Researcher: The target is a STAS/SEC14 domain-containing protein from Sphingomonadales, possibly a single domain of it: MFEITVDHERRLLRIVMHGFWDTEIMTAYSKAVREKLGELQRTVGCGYILINMVDYPIQSKEVAEGHAANLRIVKGRGEARVALVMQSALSKLQAARVAFDTGHSTFHSEAEALAWLFPEPRPPE

The starting design is a 67-residue minibinder: HEEEEEETEEERLRRELEEAMKILIEYRKFLIDVIESGEASEEALEEAIEEFKEYVEDLKELIKKLQ

The two are predicted to dock like this:
Amino acid sequence: MFEITVDHERRLLRIVMHGFWDTEIMTAYSKAVREKLGELQRTVGCGYILINMVDYPIQSKEVAEGHAANLRIVKGRGEARVALVMQSALSKLQAARVAFDTGHSTFHSEAEALAWLFPEPRPPE
Amino acid sequence: HEEEEEETEEERLRRELEEAMKILIEYRKFLIDVIESGEASEEALEEAIEEFKEYVEDLKELIKKLQ
């Protein structure tokens, strides 16, 4: 399953994925993420995407290719930095094989991903 | 989260087994493809193989719980 959170202040789309997906879940996810991305783009713009895949095991080729297609659409717009959080060696290999051209960056934890997306808070002065 | 599902422990374990078998099948298919292509580094492949072995052990433990 998946959860999608919109953070308007940070212009961030945060996604959490878990479990083994069939094509029905993948279709629902693609529709949901497009809807939330569109909402954020129409309001404050989407500058950052974080995808937490810590509990997301290796998927079928069809599902993995669906994620790559979604990421290519995001890259084609040229507007958002994409951070993936992955801890599985196999999942990293799958992402590298099917999504090599998406320009994403991979991190071991959400903390590392967030530090890369938002490197330093600015002092109010 | 468990508010969405009310199942027996046996039903939960059988669902977990079914999902684990699907993952194992995709794991094997992908590893074979990676080995045959030769595209992964030896280090990355070794890590993936060790992860696969750990997954097989987890599956054995799940099967034991179902008798």
């Amino acid at each position: 399953m998946f959860e999608i959170t919109v953070d308007h202040e940070r212009r961030l789309l945060r996604i959490v994925m878990h479990g083994f997906w069939d094509t029905e879940i993948m279709t629902a996810y693609s529709k949901a993420v497009r809807e939330k991305l569109g909402e954020l783009q129409r309001t404050v713009g989407c500058g950052y995407i974080l995808i937490n895949m810590v509990d997301y095991p290796i998927q079928s080729k069809e599902v993995a290719e669906g994620h790559a297609a979604n990421l290519r659409i995001v890259k084609g717009r040229g507007e958002a930095r994409v951070a993936l959080v992955m801890q599985s060696a196999l999942s990293k290999l799958q992402a590298a094989r099917v999504a090599f051209d998406t320009g994403h960056s991979t991190f071991h934890s959400e903390a590392e991903a967030l530090a890369w997306l938002f490197p330093e808070p600015r002092p109010p002065e | 989260h468990e508010e969405e599902e009310e199942e027996t422990e046996e039903e939960r374990l059988r669902r977990e087994l079914e999902e684990a078998m699907k993952i194992l099948i995709e794991y094997r298919k992908f590893l074979i493809d990676v080995i045959e292509s030769g595209e992964a580094s030896e280090e990355a492949l070794e890590e993936a193989i060790e992860e696969f072995k750990e997954y097989v052990e987890d599956l054995k433990e799940l099967i034991k719980k179902l008798q």

Which site are we discussing?

Modeller: On the target, it spans loop residues F20 to D22, I58 to S60, Q87 and S88, along with helical residues K61, E62, A89, L90, K92 to Q94 and R97. The starting binder has two helices and no reliable placement on the target. Every structure and binding effect here is computed, and none is measured.

Researcher: Take E19M, in the binder's first helix, where E19 has no dependable contacts. How does it rank against the start?

Modeller: About level in predicted binding. With methionine in place of the charged glutamate, the binder's position remains uncertain, so the start stays.

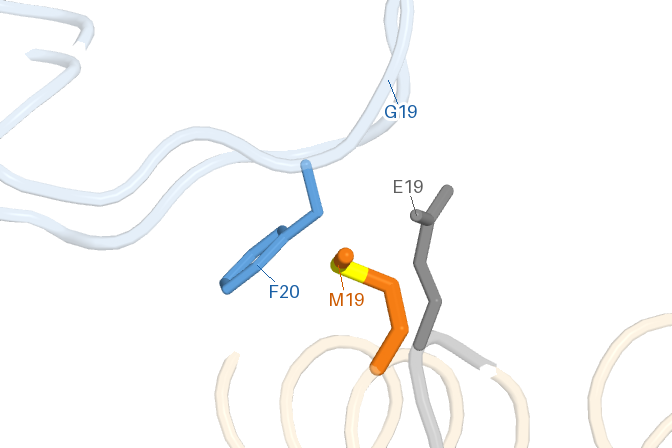
E19M near target G19 and F20, with the old side chain in gray, the new one in orange and target residues in blue. Dashes in these pictures mark polar contacts in a single prediction; the text counts only contacts that most of the models share.

Researcher: E51M changes a glutamate in the second helix, also without known partners. True or false: it strengthens binding.

Modeller: False; predicted binding gets weaker. Neither version has a trustworthy pose, so contacts cannot say why.

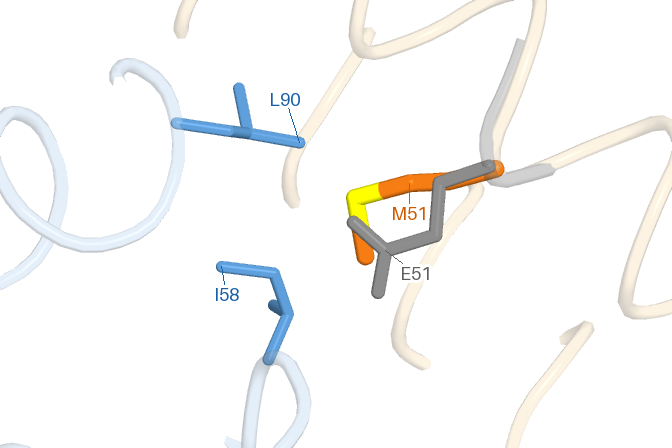
E51M near target I58 and L90, with the old binder laid onto the new pose.

Researcher: D33E lengthens an acidic side chain in the first helix, where D33 has no assignable contact. The consequence?

Modeller: None, as predicted. E33 forms a salt bridge with target R97, but that brings no clear gain and the change is not kept.

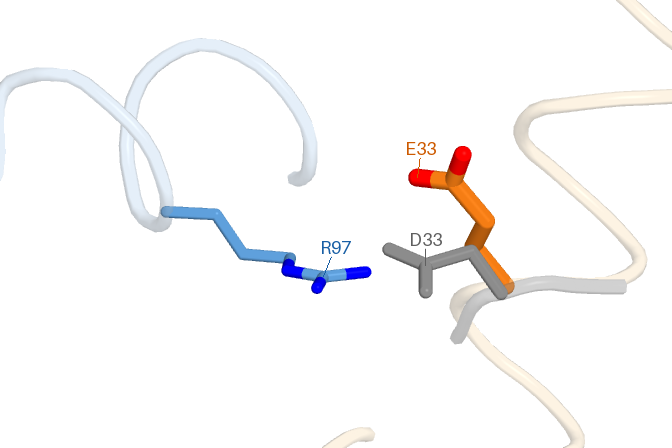
D33E beside target R97.

Researcher: I23, in the first helix, has no established partner either. What does I23L do to predicted affinity?

Modeller: It holds roughly steady. Moving the branch of this hydrophobic side chain leaves the pose unresolved, and I23 stays.

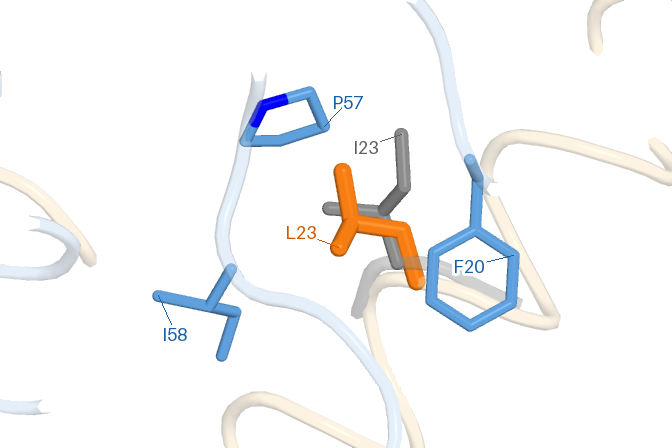
I23L near target F20, P57 and I58.

Researcher: E47R reverses a charge in the second helix, again with no contacts to go on. Upgrade or downgrade?

Modeller: A predicted downgrade. The binder still has no convincing placement, which leaves the cause open.

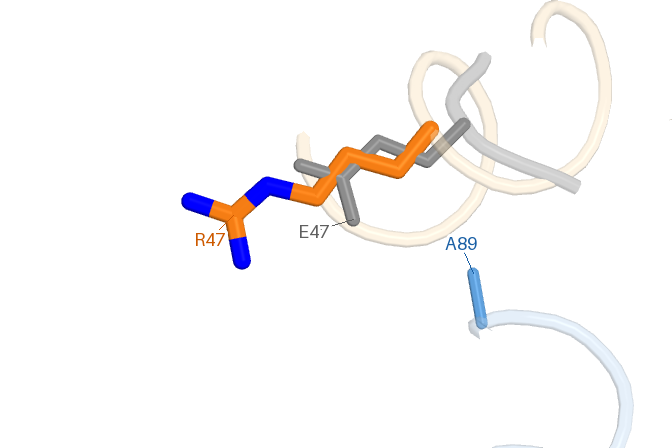
E47R near target A89.

Researcher: A44M enlarges a second-helix alanine whose contacts are unknown. Is it worth pursuing?

Modeller: Yes, it is predicted to bind better. The binder now has a defined pose, with M44 against target A89 and L93. The long, flexible side chain probably reaches a hydrophobic surface that alanine cannot. This becomes the best design so far.

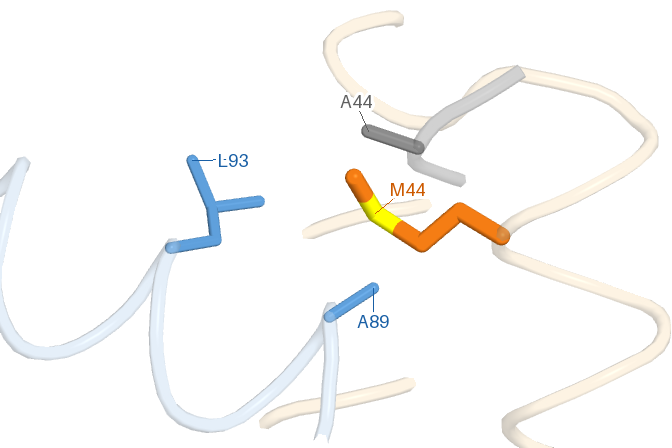
A44M beside target A89 and L93.

Researcher: In that design, binder E19 rests against target F20. Where does E19L rank?

Modeller: Far below the A44M design in predicted binding, and the pose becomes uncertain again. Leucine seems a natural partner for an aromatic ring, so simple chemistry does not explain this. E19 stays.

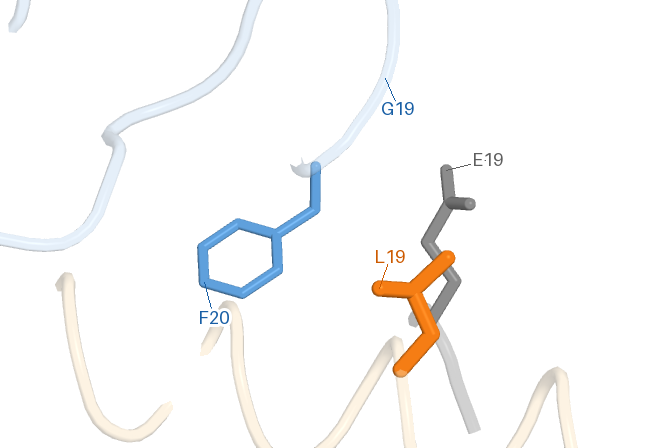
E19L near target G19 and F20.

Researcher: Consider H1N+M44I+L45V+L59V. Binder M44 touches target A89 and L93, while H1 in the opening loop and L45 and L59 in the second helix make no lasting target contact. True or false: binding improves.

Modeller: False; it is predicted to weaken. I44 keeps L93 but loses A89, and the other three still have no stable partner. Binder A48 gains contact with target L90, and binder E51 a hydrogen bond to the A89 backbone. Isoleucine's shorter reach may matter, or the valines may loosen the binder's own packing, but the four changes cannot be separated.

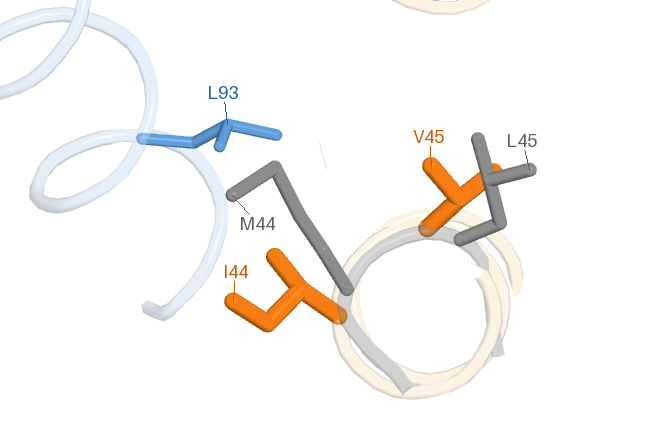
M44I and L45V near target L93, with the old binder laid onto the new pose.

Researcher: Then E3K+E19L+S37V+E39R. Binder E3, in the opening loop, has no regular partner, and E19 touches target F20. S37, late in the first helix, hydrogen-bonds to target R97, while E39, in the connecting loop, lies against L93 and forms a salt bridge with R97. One word?

Modeller: Decline, and a large predicted one, with no reliable pose left. Valine cannot make serine's hydrogen bond, and arginine could repel R97. Yet E19L alone already gives a large drop in this background, so neither explanation is established.

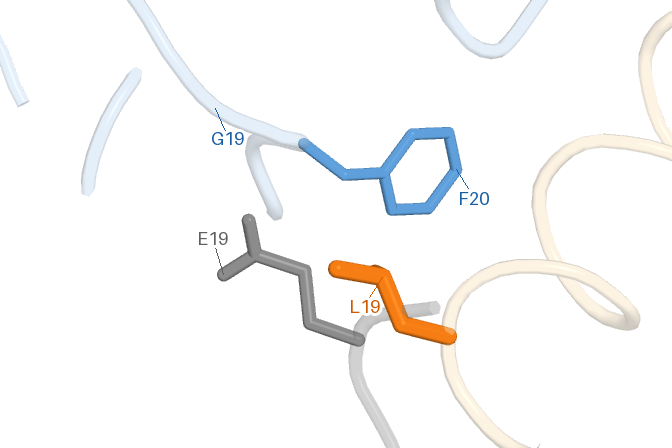
E19L, from this combination, near target G19 and F20.

Researcher: Y55, in the binder's second helix, only grazes target P57. How does predicted affinity respond to Y55W?

Modeller: It falls. The larger ring settles against P57, and binder E47 gains contact with target A89, but the hydrogen bond from binder S37 to target R97 disappears. The added bulk may disturb the fit elsewhere. Y55 stays.

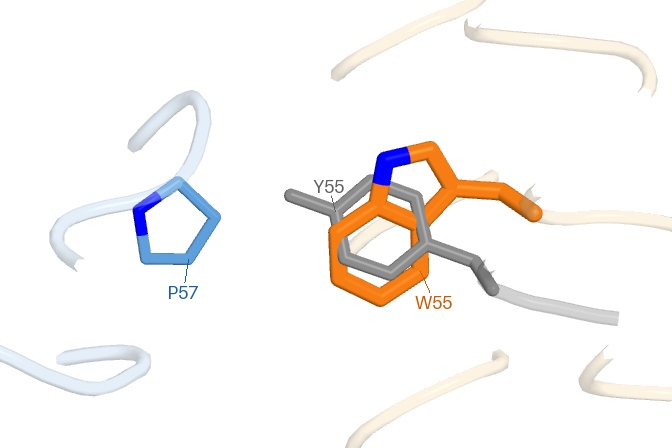
Y55W beside target P57.

Researcher: V34, in the binder's first helix, sits against target L90 and L93. Is V34M an upgrade or a downgrade?

Modeller: A downgrade in the predictions. M34 merely brushes L93 and R97. Binder E51 gains a hydrogen bond to the target's A89 backbone, but S37 loses its bond to R97. Compact valine probably fits these leucines better, so the A44M design remains the best so far.

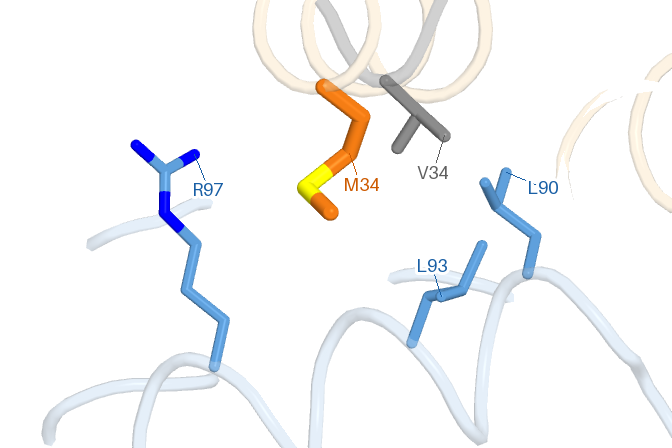
V34M near target L90, L93 and R97.

Researcher: Now E4R+E19L+A20Q+I63A. Binder E19 touches target F20, whereas E4 in the opening loop, A20 in the first helix and I63 in the second have no persistent target contacts. Worth pursuing?

Modeller: Yes, predicted binding improves, and all four changes carry forward. The pose shifts so that L19 lies against target F20, W21 and D22, and Q20 against F20. Binder I23 trades target P57 for I58, Q59 and S60, while binder K22 and E26 leave F20. R4 and A63 make no consistent target contact.

No single change can take the credit. Since E19L alone fares so poorly, leucine here seems to depend on the accompanying changes, perhaps through the shifted pose.

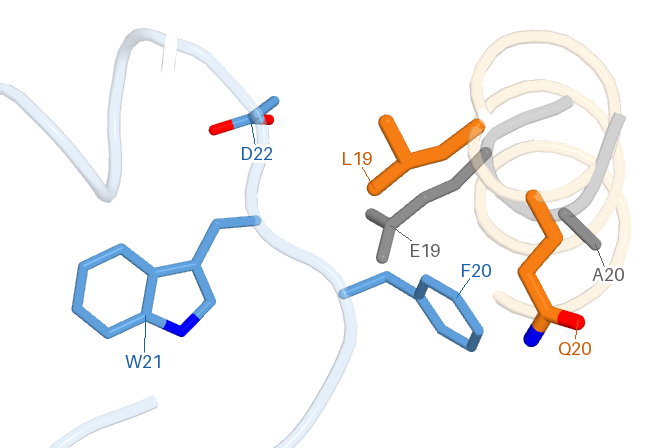
E19L and A20Q beside target F20, W21 and D22, with the old binder laid onto the new pose.

Researcher: Binder F30, in the first helix, lies against target L93, Q94 and R97. How does F30Q rank against the new best design so far?

Modeller: Far below it in predicted binding. Q30 touches target I58 and L90 and hydrogen-bonds to Q94 and the Q59 backbone. The pose moves, pulling binder Q20 off F20 and binder I23 off I58 and Q59, though I23 and E26 find other contacts. The new hydrogen bonds apparently cannot replace a broad nonpolar ring.

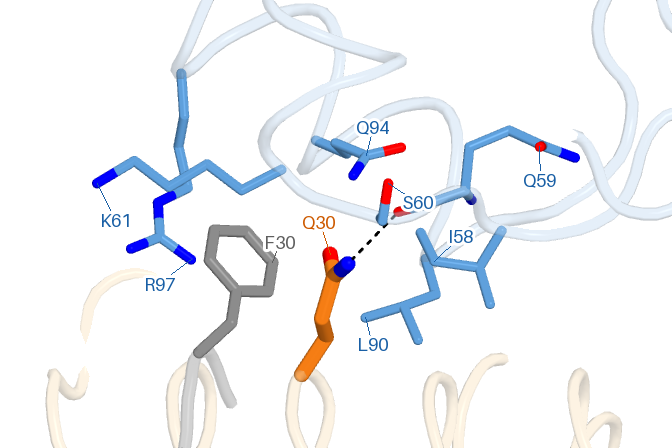
F30Q among target I58, Q59, S60, K61, L90, Q94 and R97.

Researcher: Binder loop residue E39 still forms its salt bridge with target R97. True or false: E39I strengthens binding.

Modeller: False; modelled binding is weaker. Isoleucine makes only glancing contact with R97 and cannot pair with its charge, which likely explains the loss. E39 stays.

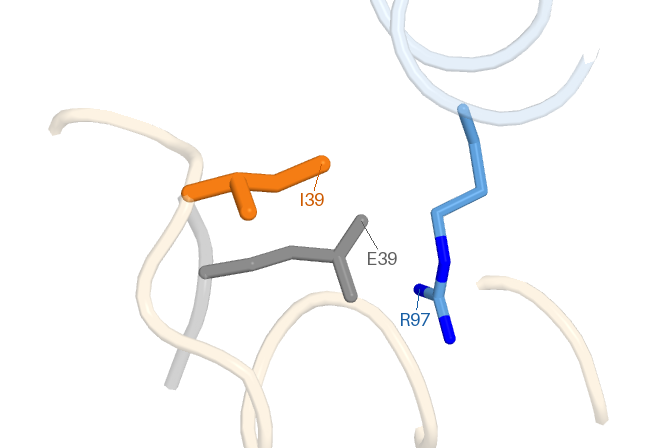
E39I beside target R97.

Researcher: F30T replaces that same ring against target L93, Q94 and R97. The consequence?

Modeller: Decline, predicted to be large. T30 touches target I58 and L93 and hydrogen-bonds to R97. Binder Y27 loses its hydrogen bond to Q94, binder E26 loses one to the K61 backbone, and binder K29 comes close to the like-charged K61. As with glutamine, a smaller polar side chain seems unable to do the ring's packing. F30 stays.

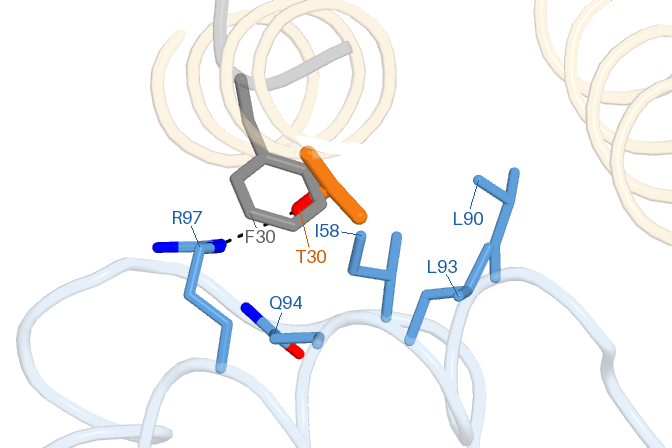
F30T among target I58, L90, L93, Q94 and R97.

Researcher: Binder Y27, in the first helix, contacts target I58, L90 and Q94, and hydrogen-bonds to Q94. What happens to predicted affinity with Y27T?

Modeller: It rises sharply, and the change is kept. T27 retains I58 and L90 but gives up Q94, while binder F30 gains contact with I58. Binder Y55 loses P57, L90 and a hydrogen bond to the I58 backbone. Tyrosine may crowd this spot, with the smaller threonine letting the helix and F30 seat better.

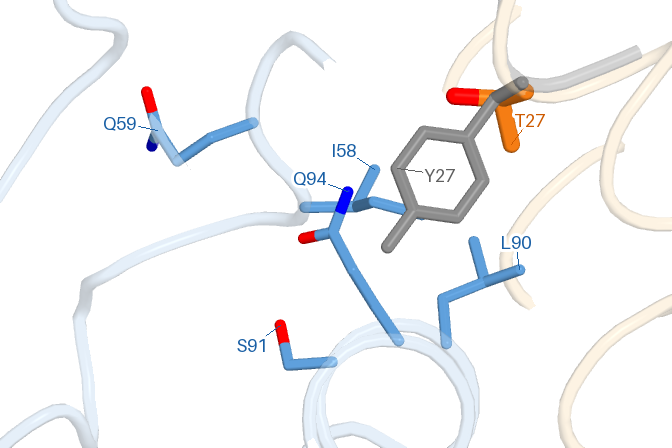
Y27T among target I58, Q59, L90, S91 and Q94.

Researcher: Which design is best overall?

Modeller: The one carrying E4R+E19L+A20Q+Y27T+A44M+I63A. It is predicted to bind far better than the start, with a confidently modelled interface.

Its sequence is: HEEREEETEEERLRRELELQMKILIETRKFLIDVIESGEASEEMLEEAIEEFKEYVEDLKELAKKLQ

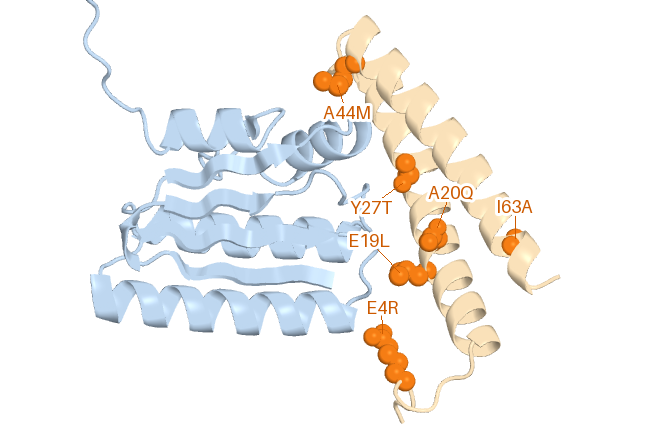
The final complex, with the target in pale blue, the binder in pale orange and side chains that differ from the start as orange spheres.

Researcher: So what does this target want from a binder?

Modeller: The predictions favor well-fitted hydrophobic packing over target I58, A89, L90 and L93. On the binder, that means a large ring at 30, a small side chain such as threonine at 27, compact valine at 34 and long methionine at 44. L31 and A48 also cover target L90. Binder L19, Q20, I23 and Y55 gather around target F20, although leucine at 19 is favored only with its accompanying changes.

Polar contacts border this packing. An acid at binder position 39 is favored for target R97. In the final model, binder K22 pairs with target E62, E26 hydrogen-bonds to the K61 backbone, and E51 to S88 and the backbone of A89 and L90, though these bonds are not tested individually.

The predictions argue against smaller polar residues at 30, extra bulk at 27, 34 or 55, and removing the charge at 39. They favor a side chain that fits its space, even when that means giving up a hydrogen bond.